# A nanobody against LAMTOR4: reading the interface through its side chains

The starting design is a 117-residue nanobody that rests its three CDR loops against a helix and neighboring strands of the target, late endosomal/lysosomal adaptor and MAPK and MTOR activator 4 (LAMTOR4) from Rhabditomorpha. All structures and outcomes here are computed predictions, and none has been tested by experiment.

Target sequence: MAVDTTFAFLSKIPDQCGYLVISDGAIVKSDGELSNREATMAIVEKILSNTNSGALPSSKFYQITVSYTDHFYTIIESGRYTFVVKRKLHA

Starting nanobody: EVQLVESGGGLVQPGGSLRLSCVGSGRTDSIFEMGWYRQAPGQEPEFLARITRGGRANYADSVKGRFTISRDLAKSTVYLQMDYLKPEDTAVYYCNALSFGEAEPAWGQGTQVTVSS

Co-folded model of the target and the binder:
Amino acid sequence: MAVDTTFAFLSKIPDQCGYLVISDGAIVKSDGELSNREATMAIVEKILSNTNSGALPSSKFYQITVSYTDHFYTIIESGRYTFVVKRKLHA
Amino acid sequence: EVQLVESGGGLVQPGGSLRLSCVGSGRTDSIFEMGWYRQAPGQEPEFLARITRGGRANYADSVKGRFTISRDLAKSTVYLQMDYLKPEDTAVYYCNALSFGEAEPAWGQGTQVTVSS
């Protein structure tokens, strides 16, 4: 089972309305509007494969922002985990 | 842990400008986003701006066009340039930092900005 305390920071991200934690091609934790959203995982993995993210660009993590009209995603790849956080845009 | 210290606040006349700084120290290498908020007495905190490590910035509509967030990644420092200041911009300004692996966002102590003639 996923280690919930390792992912506690996700609930504290401002304007967060859902998240996924992905490891080895599987959702290991999810919440909110992204609960068990396999289609979202597939899109994120396609995005990451197109950015050469297989090698971390820094010693710590790799970050992408994907923006839509009324929301955006913070995507972080660090170690064996990919974090996908859906966030509301301020109007 | 990450520690943040804001500076650059003060008294300024309407129409004036100020530049706030927020210097991070400690475990700054896992910060993925920094931002600015403000709170006037008796009000809820208000989001102003955020910036990612890659430099992508977002702004609240109330300050778009007047405020500019920027950063110096090497110094773990974020700035807020505030132009065309109005009396309603009077507040305590706070910066924050979001780090993966940290249970809570880091917050600074705040810096007072007062816009008065």
């Amino acid at each position: 089972m996923a280690v919930d305390t390792t992912f506690a920071f996700l609930s504290k991200i401002p304007d967060q309305c859902g998240y996924l934690v992905i490891s080895d091609g599987a959702i290991v934790k999810s919440d909110g509007e992204l609960s068990n959203r396999e289609a979202t995982m597939a899109i994120v993995e396609k995005i990451l494969s197109n950015t050469n993210s297989g090698a971390l660009p820094s010693s710590k993590f790799y970050q992408i922002t994907v923006s839509y009209t009324d929301h955006f995603y913070t995507i972080i790849e660090s170690g064996r985990y990919t974090f996908v956080v859906k966030r509301k845009l301020h109007a | 842990e990450v520690q943040l210290v804001e500076s650059g606040g003060g008294l300024v006349q309407p129409g004036g400008s100020l530049r706030l700084s927020c210097v991070g120290s400690g475990r700054t290498d896992s910060i993925f986003e920094m931002g600015w908020y403000r709170q006037a007495p008796g009000q809820e905190p208000e989001f102003l701006a955020r910036i990612t490590r890659g430099g992508r910035a977002n702004y609240a509509d109330s300050v778009k066009g007047r405020f500019t967030i920027s950063r110096d990644l090497a110094k773990s420092t974020v700035y807020l340039q505030m132009d065309y200041l109005k009396p309603e911009d009077t507040a305590v300004y706070y910066c924050n930092a979001l780090s993966f692996g940290e249970a809570e966002p880091a917050w600074g102590q705040g810096t007072q900005v007062t816009v008065s003639s």

Residues are numbered sequentially along each chain, without an antibody numbering scheme. In CDR1, Phe32 lies on a largely hydrophobic target surface, and Glu33 forms a salt bridge with target Arg87. CDR2 pairs Arg50 with target Asp15. In CDR3, Phe100 touches target Phe9 and Ser78, while Glu104 and Pro105 meet target Lys12.

Each trial mutates the nanobody and is compared with the baseline, the best design up to that point.

## CDR1 on the strands and CDR3 along the helix

Trial 1 is Phe32Asn. The original ring packs against target Phe9, Ile13, Phe61, Thr74 and Ile76, and the residue's backbone hydrogen-bonds to target Gln63. The variant ranks far lower, and the calculation finds no reliable way to place it. In this starting context, the pose probably depends on hydrophobic packing that a small amide cannot supply.

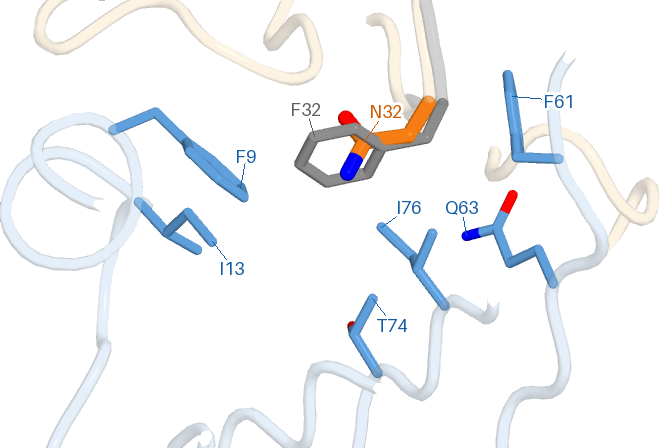
Phe32Asn laid onto the baseline pose near target Phe9, Ile13, Phe61 and Ile76, with the old side chain gray, the new one orange and target residues blue. Here and below, any dashes link polar atoms that lie close in one sampled model; a bond that most other predictions lack is treated as absent in the text.

Trial 2, Ala103Phe, enlarges a CDR3 residue that only grazes target Phe9 and Lys12. The result is a poorer predicted binder, with an uncertain placement. A broad, rigid ring may be hard to fit beside the helix, though no contacts are available to confirm this.

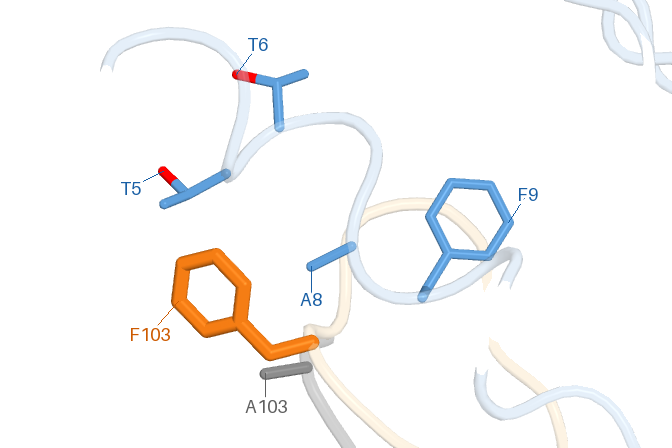
Ala103Phe beside target Thr5, Thr6, Ala8 and Phe9.

Trial 3 combines Gly101Arg/Pro105Val in CDR3. Gly101 brushes target Phe9, and Pro105 rests on target Lys12. This pair ranks higher and becomes the baseline.

Arg101 finds no lasting partner, and Val105 keeps the contact with Lys12. Elsewhere, the nanobody's Tyr37, Leu98 and Phe100 gain packing on target Pro14, Ile13 and Ile76, respectively. Glu104 stops packing on Lys12 but retains its salt bridge. Replacing glycine and proline changes which backbone shapes are accessible, so the loop may settle differently. Neither mutation can be credited alone.

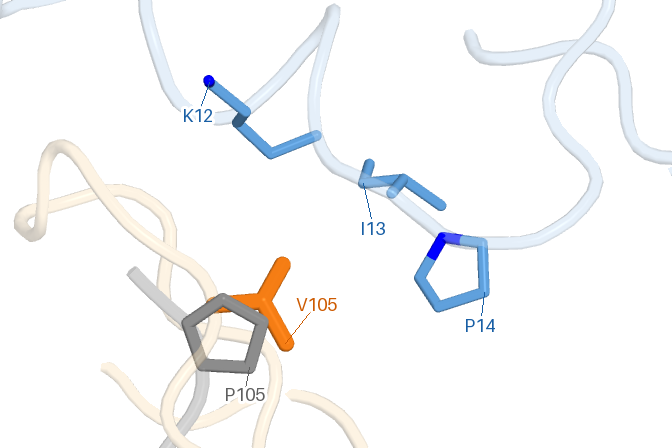
Pro105Val beside target Lys12, Ile13 and Pro14.

## CDR2 at Asp15 and CDR1 at Ile76

Trial 4, Arg50Asp, reverses a charge in CDR2. Arg50 forms a salt bridge with target Asp15 and packs on target Phe72, while sitting close to the like charge of target Arg87. The calculation strongly disfavors the change and yields no dependable pose. Any relief of repulsion from Arg87 is probably outweighed by losing the salt bridge and bringing a negative charge toward Asp15.

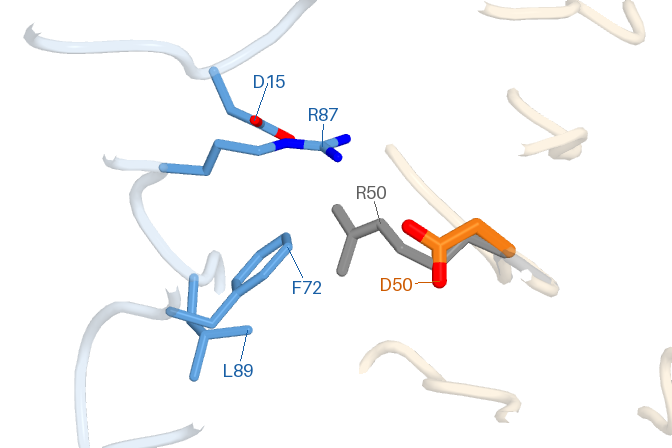
Arg50Asp laid onto the baseline pose near target Asp15, Phe72 and Arg87.

Trial 5 makes Ser30Thr/Phe32Leu. Ser30 has only a glancing contact with target Phe61, whereas Phe32 covers the surface from target Phe9 and Ile13 across to Gln63 and Ile76. The variant is a much poorer predicted binder, and its position is unresolved. Leucine may not reproduce the flat ring's fit in this pose, but Thr30 could also be responsible.

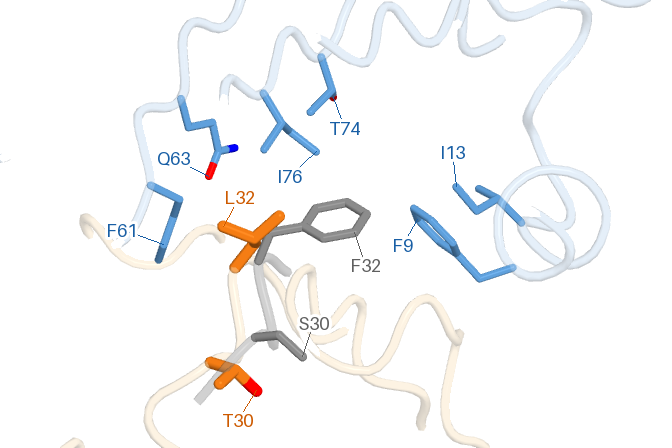
Ser30Thr/Phe32Leu near target Phe9, Ile13, Phe61, Gln63 and Ile76.

Trial 6, Phe32Tyr, adds a hydroxyl to the ring covering that same surface. The ranking is essentially unchanged, and the baseline keeps phenylalanine.

Tyr32 packs on target Gln63, Thr74 and Ile76, giving up Phe9, Ile13, Phe61 and the backbone hydrogen bond. The nanobody's Phe100 moves from target Phe61 and Ser78 toward Leu10, Ile13 and Val85, and its Arg53 also leaves Phe61. The gains in CDR3 plausibly offset the losses.

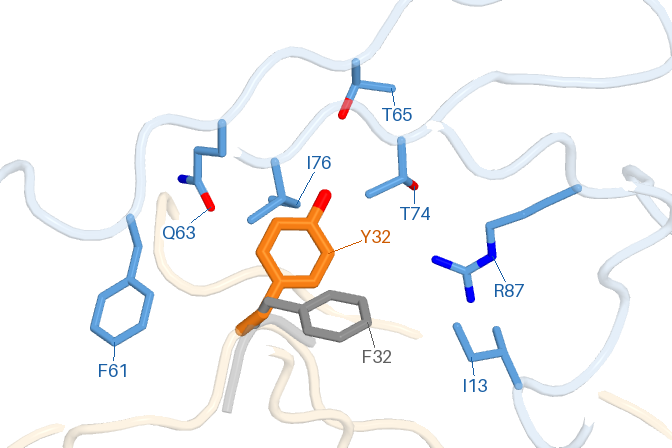
Phe32Tyr among target Ile13, Phe61, Gln63, Thr74 and Ile76.

Trial 7 pairs Arg50Lys/Asn96Ser. Arg50 engages target Asp15 and Phe72, while Asn96 in CDR3 barely reaches target Pro14. The design ranks far lower, with no trustworthy pose. Lysine preserves the charge but lacks arginine's reach and flat guanidinium group, which may matter here. The accompanying serine prevents a firm conclusion.

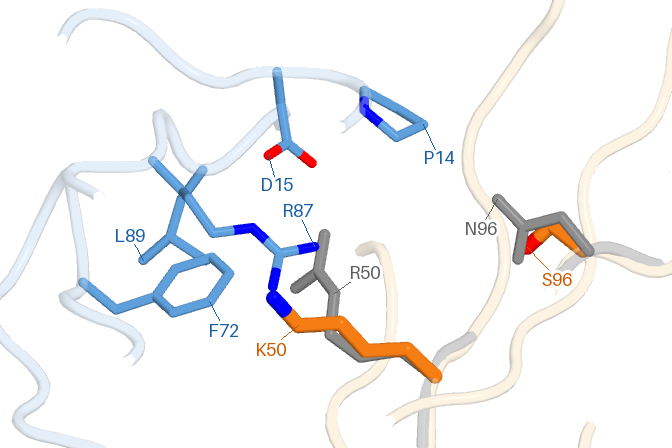
Arg50Lys/Asn96Ser laid onto the baseline pose near target Pro14, Asp15, Phe72 and Arg87.

## The hydrophobic surface between helix and strands

Trial 8 applies Phe32Asn to the baseline carrying Arg101 and Val105. Phe32 still packs on target Phe9, Ile13, Phe61, Gln63, Thr74 and Ile76. The calculation strongly favors the mutation, and it is carried forward.

The pose shifts, leaving Asn32 against Ile76 alone. The nanobody's Leu98 gains target Phe9, and its Phe100 trades target Phe61 and Ser78 for Ile13 and Thr74. Glu104 loses its salt bridge to target Lys12. A likely reading is that removing the ring lets CDR3 occupy more of the hydrophobic surface. The same mutation ranks far lower in trial 1, so its value depends on the changes already made in CDR3.

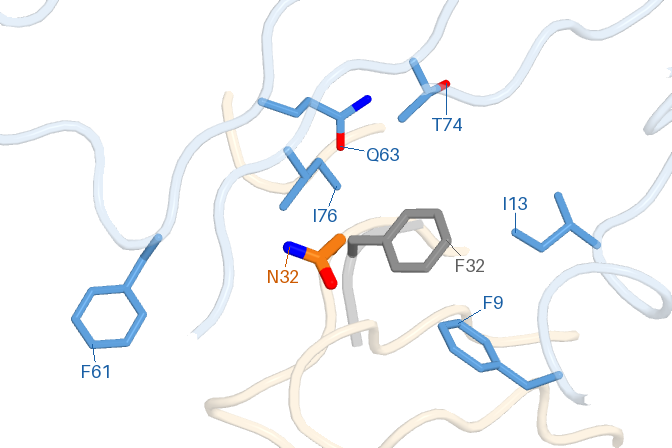
Phe32Asn near target Phe9, Ile13, Phe61, Gln63, Thr74 and Ile76.

Trial 9, Asn32Val, replaces the amide resting on target Ile76 with a small hydrophobic group. The two designs rank about equally, so asparagine stays. Val32 also packs on Ile76, while the nanobody's Leu98 loses target Phe9. In the shifted pose, compact size appears to matter more than the amide itself.

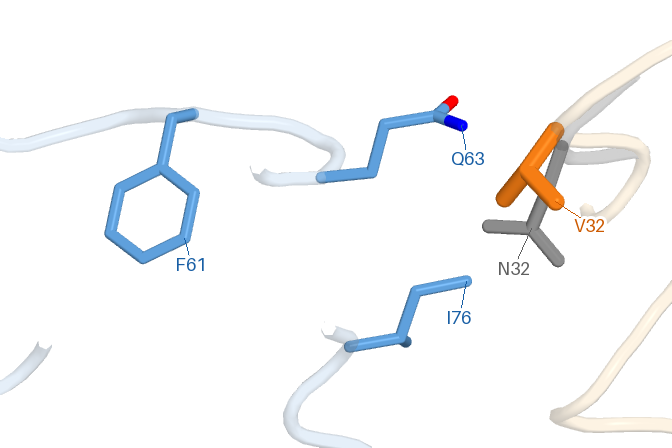
Asn32Val beside target Phe61, Gln63 and Ile76.

Trial 10 is Phe100Ile. This CDR3 ring now reaches target Phe9, Leu10 and Ile13 on the helix side, and Thr74, Ile76, Phe83 and Val85 on the strands. Predicted binding is much poorer.

Ile100 retains only Phe9, Ile76 and Phe83. The nanobody's Leu98 and Trp107 also lose their contacts with target Phe9 and Pro14, respectively. Isoleucine is hydrophobic, but it is probably too short to span this site as the ring does.

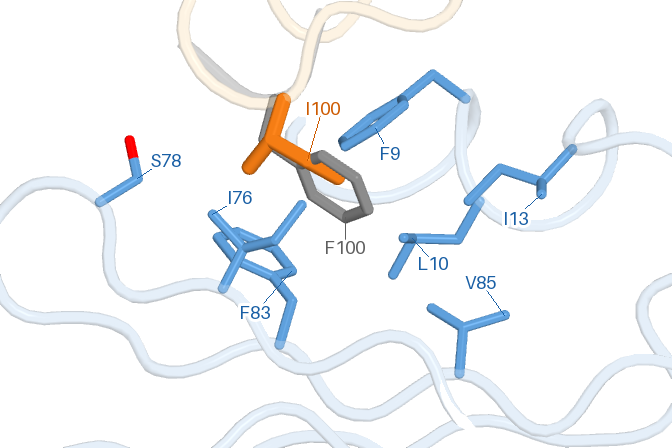
Phe100Ile among target Phe9, Leu10, Ile13, Ile76, Phe83 and Val85.

Trial 11, Asn32Lys, puts a long, charged side chain where asparagine touches target Ile76. The variant falls far below the baseline and cannot be placed with confidence. Lysine may crowd the shifted interface or bury its charge without a partner, problems that both asparagine and valine would avoid.

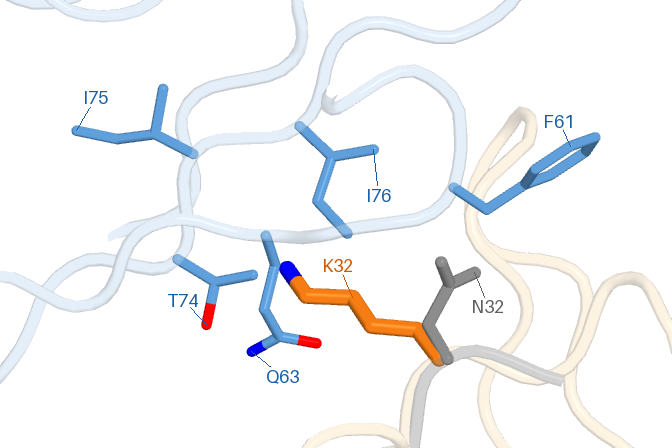
Asn32Lys laid onto the baseline pose near target Phe61, Gln63, Thr74 and Ile76.

Trial 12 makes Leu98Tyr, at a CDR3 position that packs on target Phe9 and Ile13. It is heavily disfavored by the calculation.

Tyr98 keeps Ile13, loses Phe9, and both packs against and hydrogen-bonds to target Arg87. The nanobody's Tyr37 gains a hydrogen bond to target Asp15. However, its Asn32, Thr52 and Phe100 lose packing on target Ile76, Gln63 and Thr74, respectively. The larger ring seems to push the nanobody away from the strands, at a cost the new hydrogen bonds do not repay.

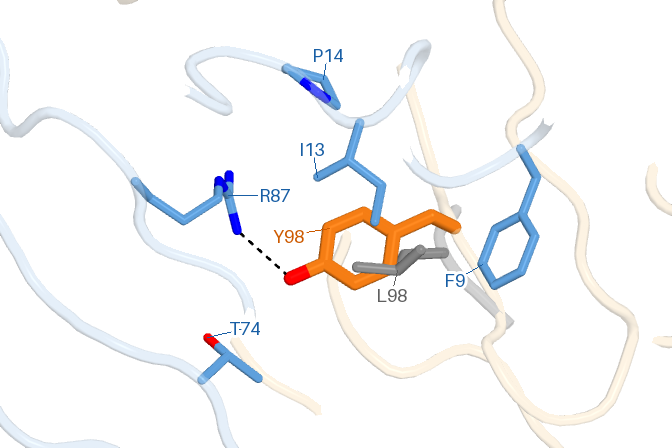
Leu98Tyr near target Phe9, Ile13, Pro14, Thr74 and Arg87.

## CDR3 and the target's N-terminal region

Trial 13 is Ala103Lys. In the current pose, the alanine packs only on target Phe9. The variant is a better predicted binder and becomes the baseline.

Lys103 keeps Phe9 and extends to target Thr6, Phe7 and Tyr81. The nanobody's Val105 gains Phe9 as Leu98 loses it. No salt bridge appears, so the benefit probably comes from lysine's long, flexible chain lying against aromatic rings, with its charged tip free to face water. The poorer ranking of Phe103 suggests that bulk alone is not enough, although that trial uses the starting design.

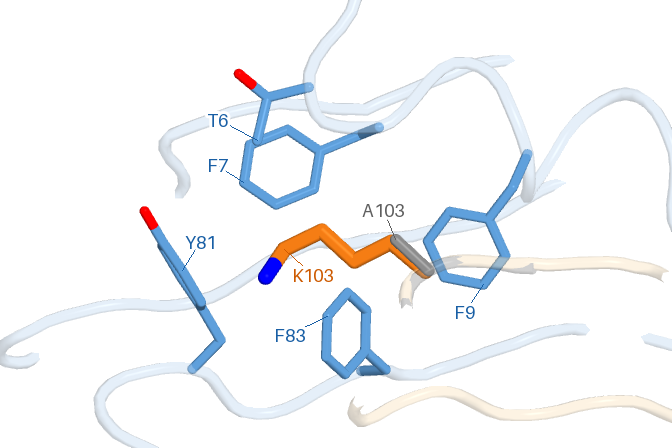
Ala103Lys among target Thr6, Phe7, Phe9, Tyr81 and Phe83.

Trial 14 combines Thr52Ser/Leu98Asn. Thr52 in CDR2 packs on target Gln63, and Leu98 on target Ile13. The pair ranks much lower and has no well-defined pose. Both mutations reduce nonpolar surface, and an amide is a plausible mismatch for Ile13, but their effects cannot be separated.

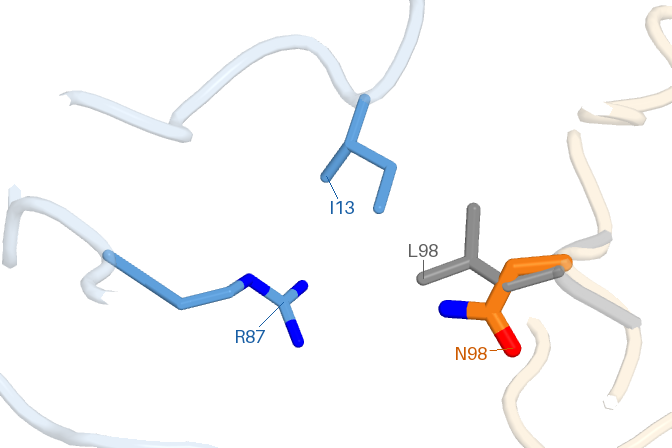
Leu98Asn laid onto the baseline pose near target Ile13 and Arg87.

Trial 15 makes Lys103Pro/Val105Pro. Lys103 lies along target Thr6, Phe7, Phe9 and Tyr81, while Val105 touches target Phe9, Lys12 and Ile13. The calculation strongly disfavors this design and cannot settle on its placement. The prolines remove lysine's reach and may restrict the loop to an unsuitable shape. Pro105 is compatible with the starting pose, so the problem may lie at position 103 or in the combination.

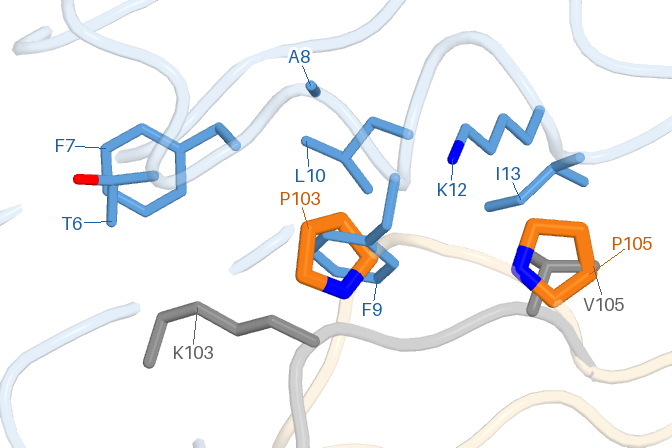
Lys103Pro/Val105Pro laid onto the baseline pose near target Thr6, Phe7, Phe9, Lys12 and Ile13.

Trial 16, Lys103Ser, shortens the side chain that reaches target Thr6, Phe7, Phe9 and Tyr81. It ranks lower. Ser103 retains only Phe9, and the nanobody's Leu98 regains that residue as Val105 loses it. This resembles the arrangement with alanine and supports the inference that length matters here.

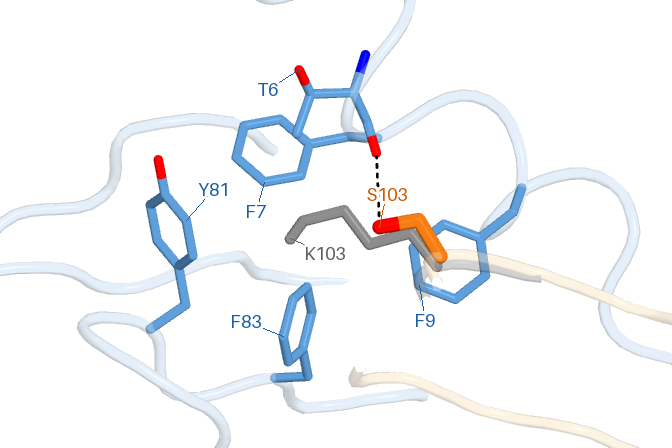
Lys103Ser near target Thr6, Phe7, Phe9, Tyr81 and Phe83.

Trial 17, Lys103Gly, removes that same side chain and its packing altogether. The outcome is a poorer predicted binder, and lysine is retained. Gly103 hardly reaches target Phe9, and any added backbone freedom apparently fails to compensate for the lost contacts.

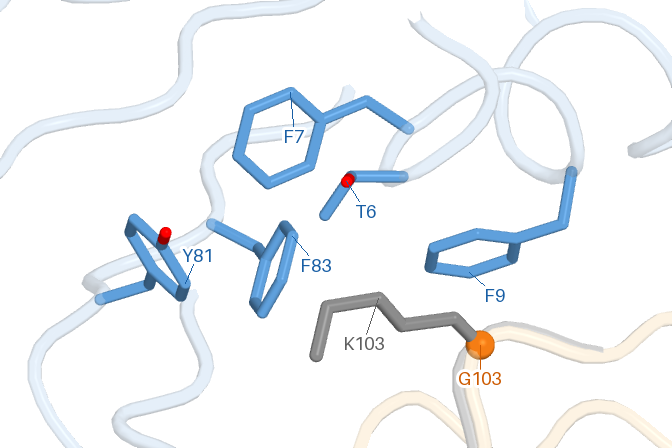
Lys103Gly near target Thr6, Phe7, Phe9, Tyr81 and Phe83.

## The interface as a whole

The best design comes from trial 13 and carries Phe32Asn/Gly101Arg/Ala103Lys/Pro105Val. It ranks far higher than the start, and its interface is predicted with confidence.

Final nanobody: EVQLVESGGGLVQPGGSLRLSCVGSGRTDSINEMGWYRQAPGQEPEFLARITRGGRANYADSVKGRFTISRDLAKSTVYLQMDYLKPEDTAVYYCNALSFREKEVAWGQGTQVTVSS

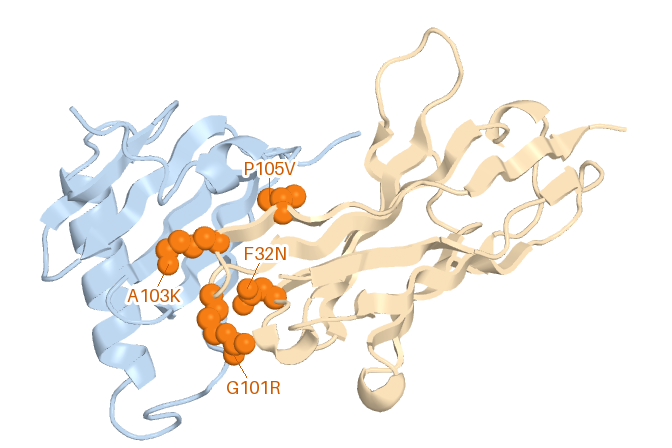
The whole final complex, with the target pale blue, the nanobody pale orange and the side chains that differ from the start as orange spheres.

The predictions favor a binder whose CDR3 fills the hydrophobic surface between the target's helix and strands. At binder position 100, they favor an aromatic ring spanning target Phe9, Leu10, Ile13, Ile76, Phe83 and Val85. Leucine suits position 98 against target Ile13, and a long, flexible lysine suits position 103 along target Thr6, Phe7, Phe9 and Tyr81. Val105 covers target Phe9, Lys12 and Ile13, though its benefit is seen only together with Arg101. With those two residues present, a compact asparagine or valine is favored at position 32.

Around this core, the favored design keeps Arg50 paired with target Asp15 and Glu33 with target Arg87. Its Thr52 rests on target Gln63, and framework residues Tyr37 and Trp107 meet target Pro14.

The calculations argue against aspartate at binder position 50, lysine at 32, tyrosine at 98, isoleucine at 100, very short side chains at 103, and prolines at both 103 and 105. These preferences belong to the designs in which they are found: position 32 shows that a substitution disfavored in one setting can be favored once a neighboring loop changes.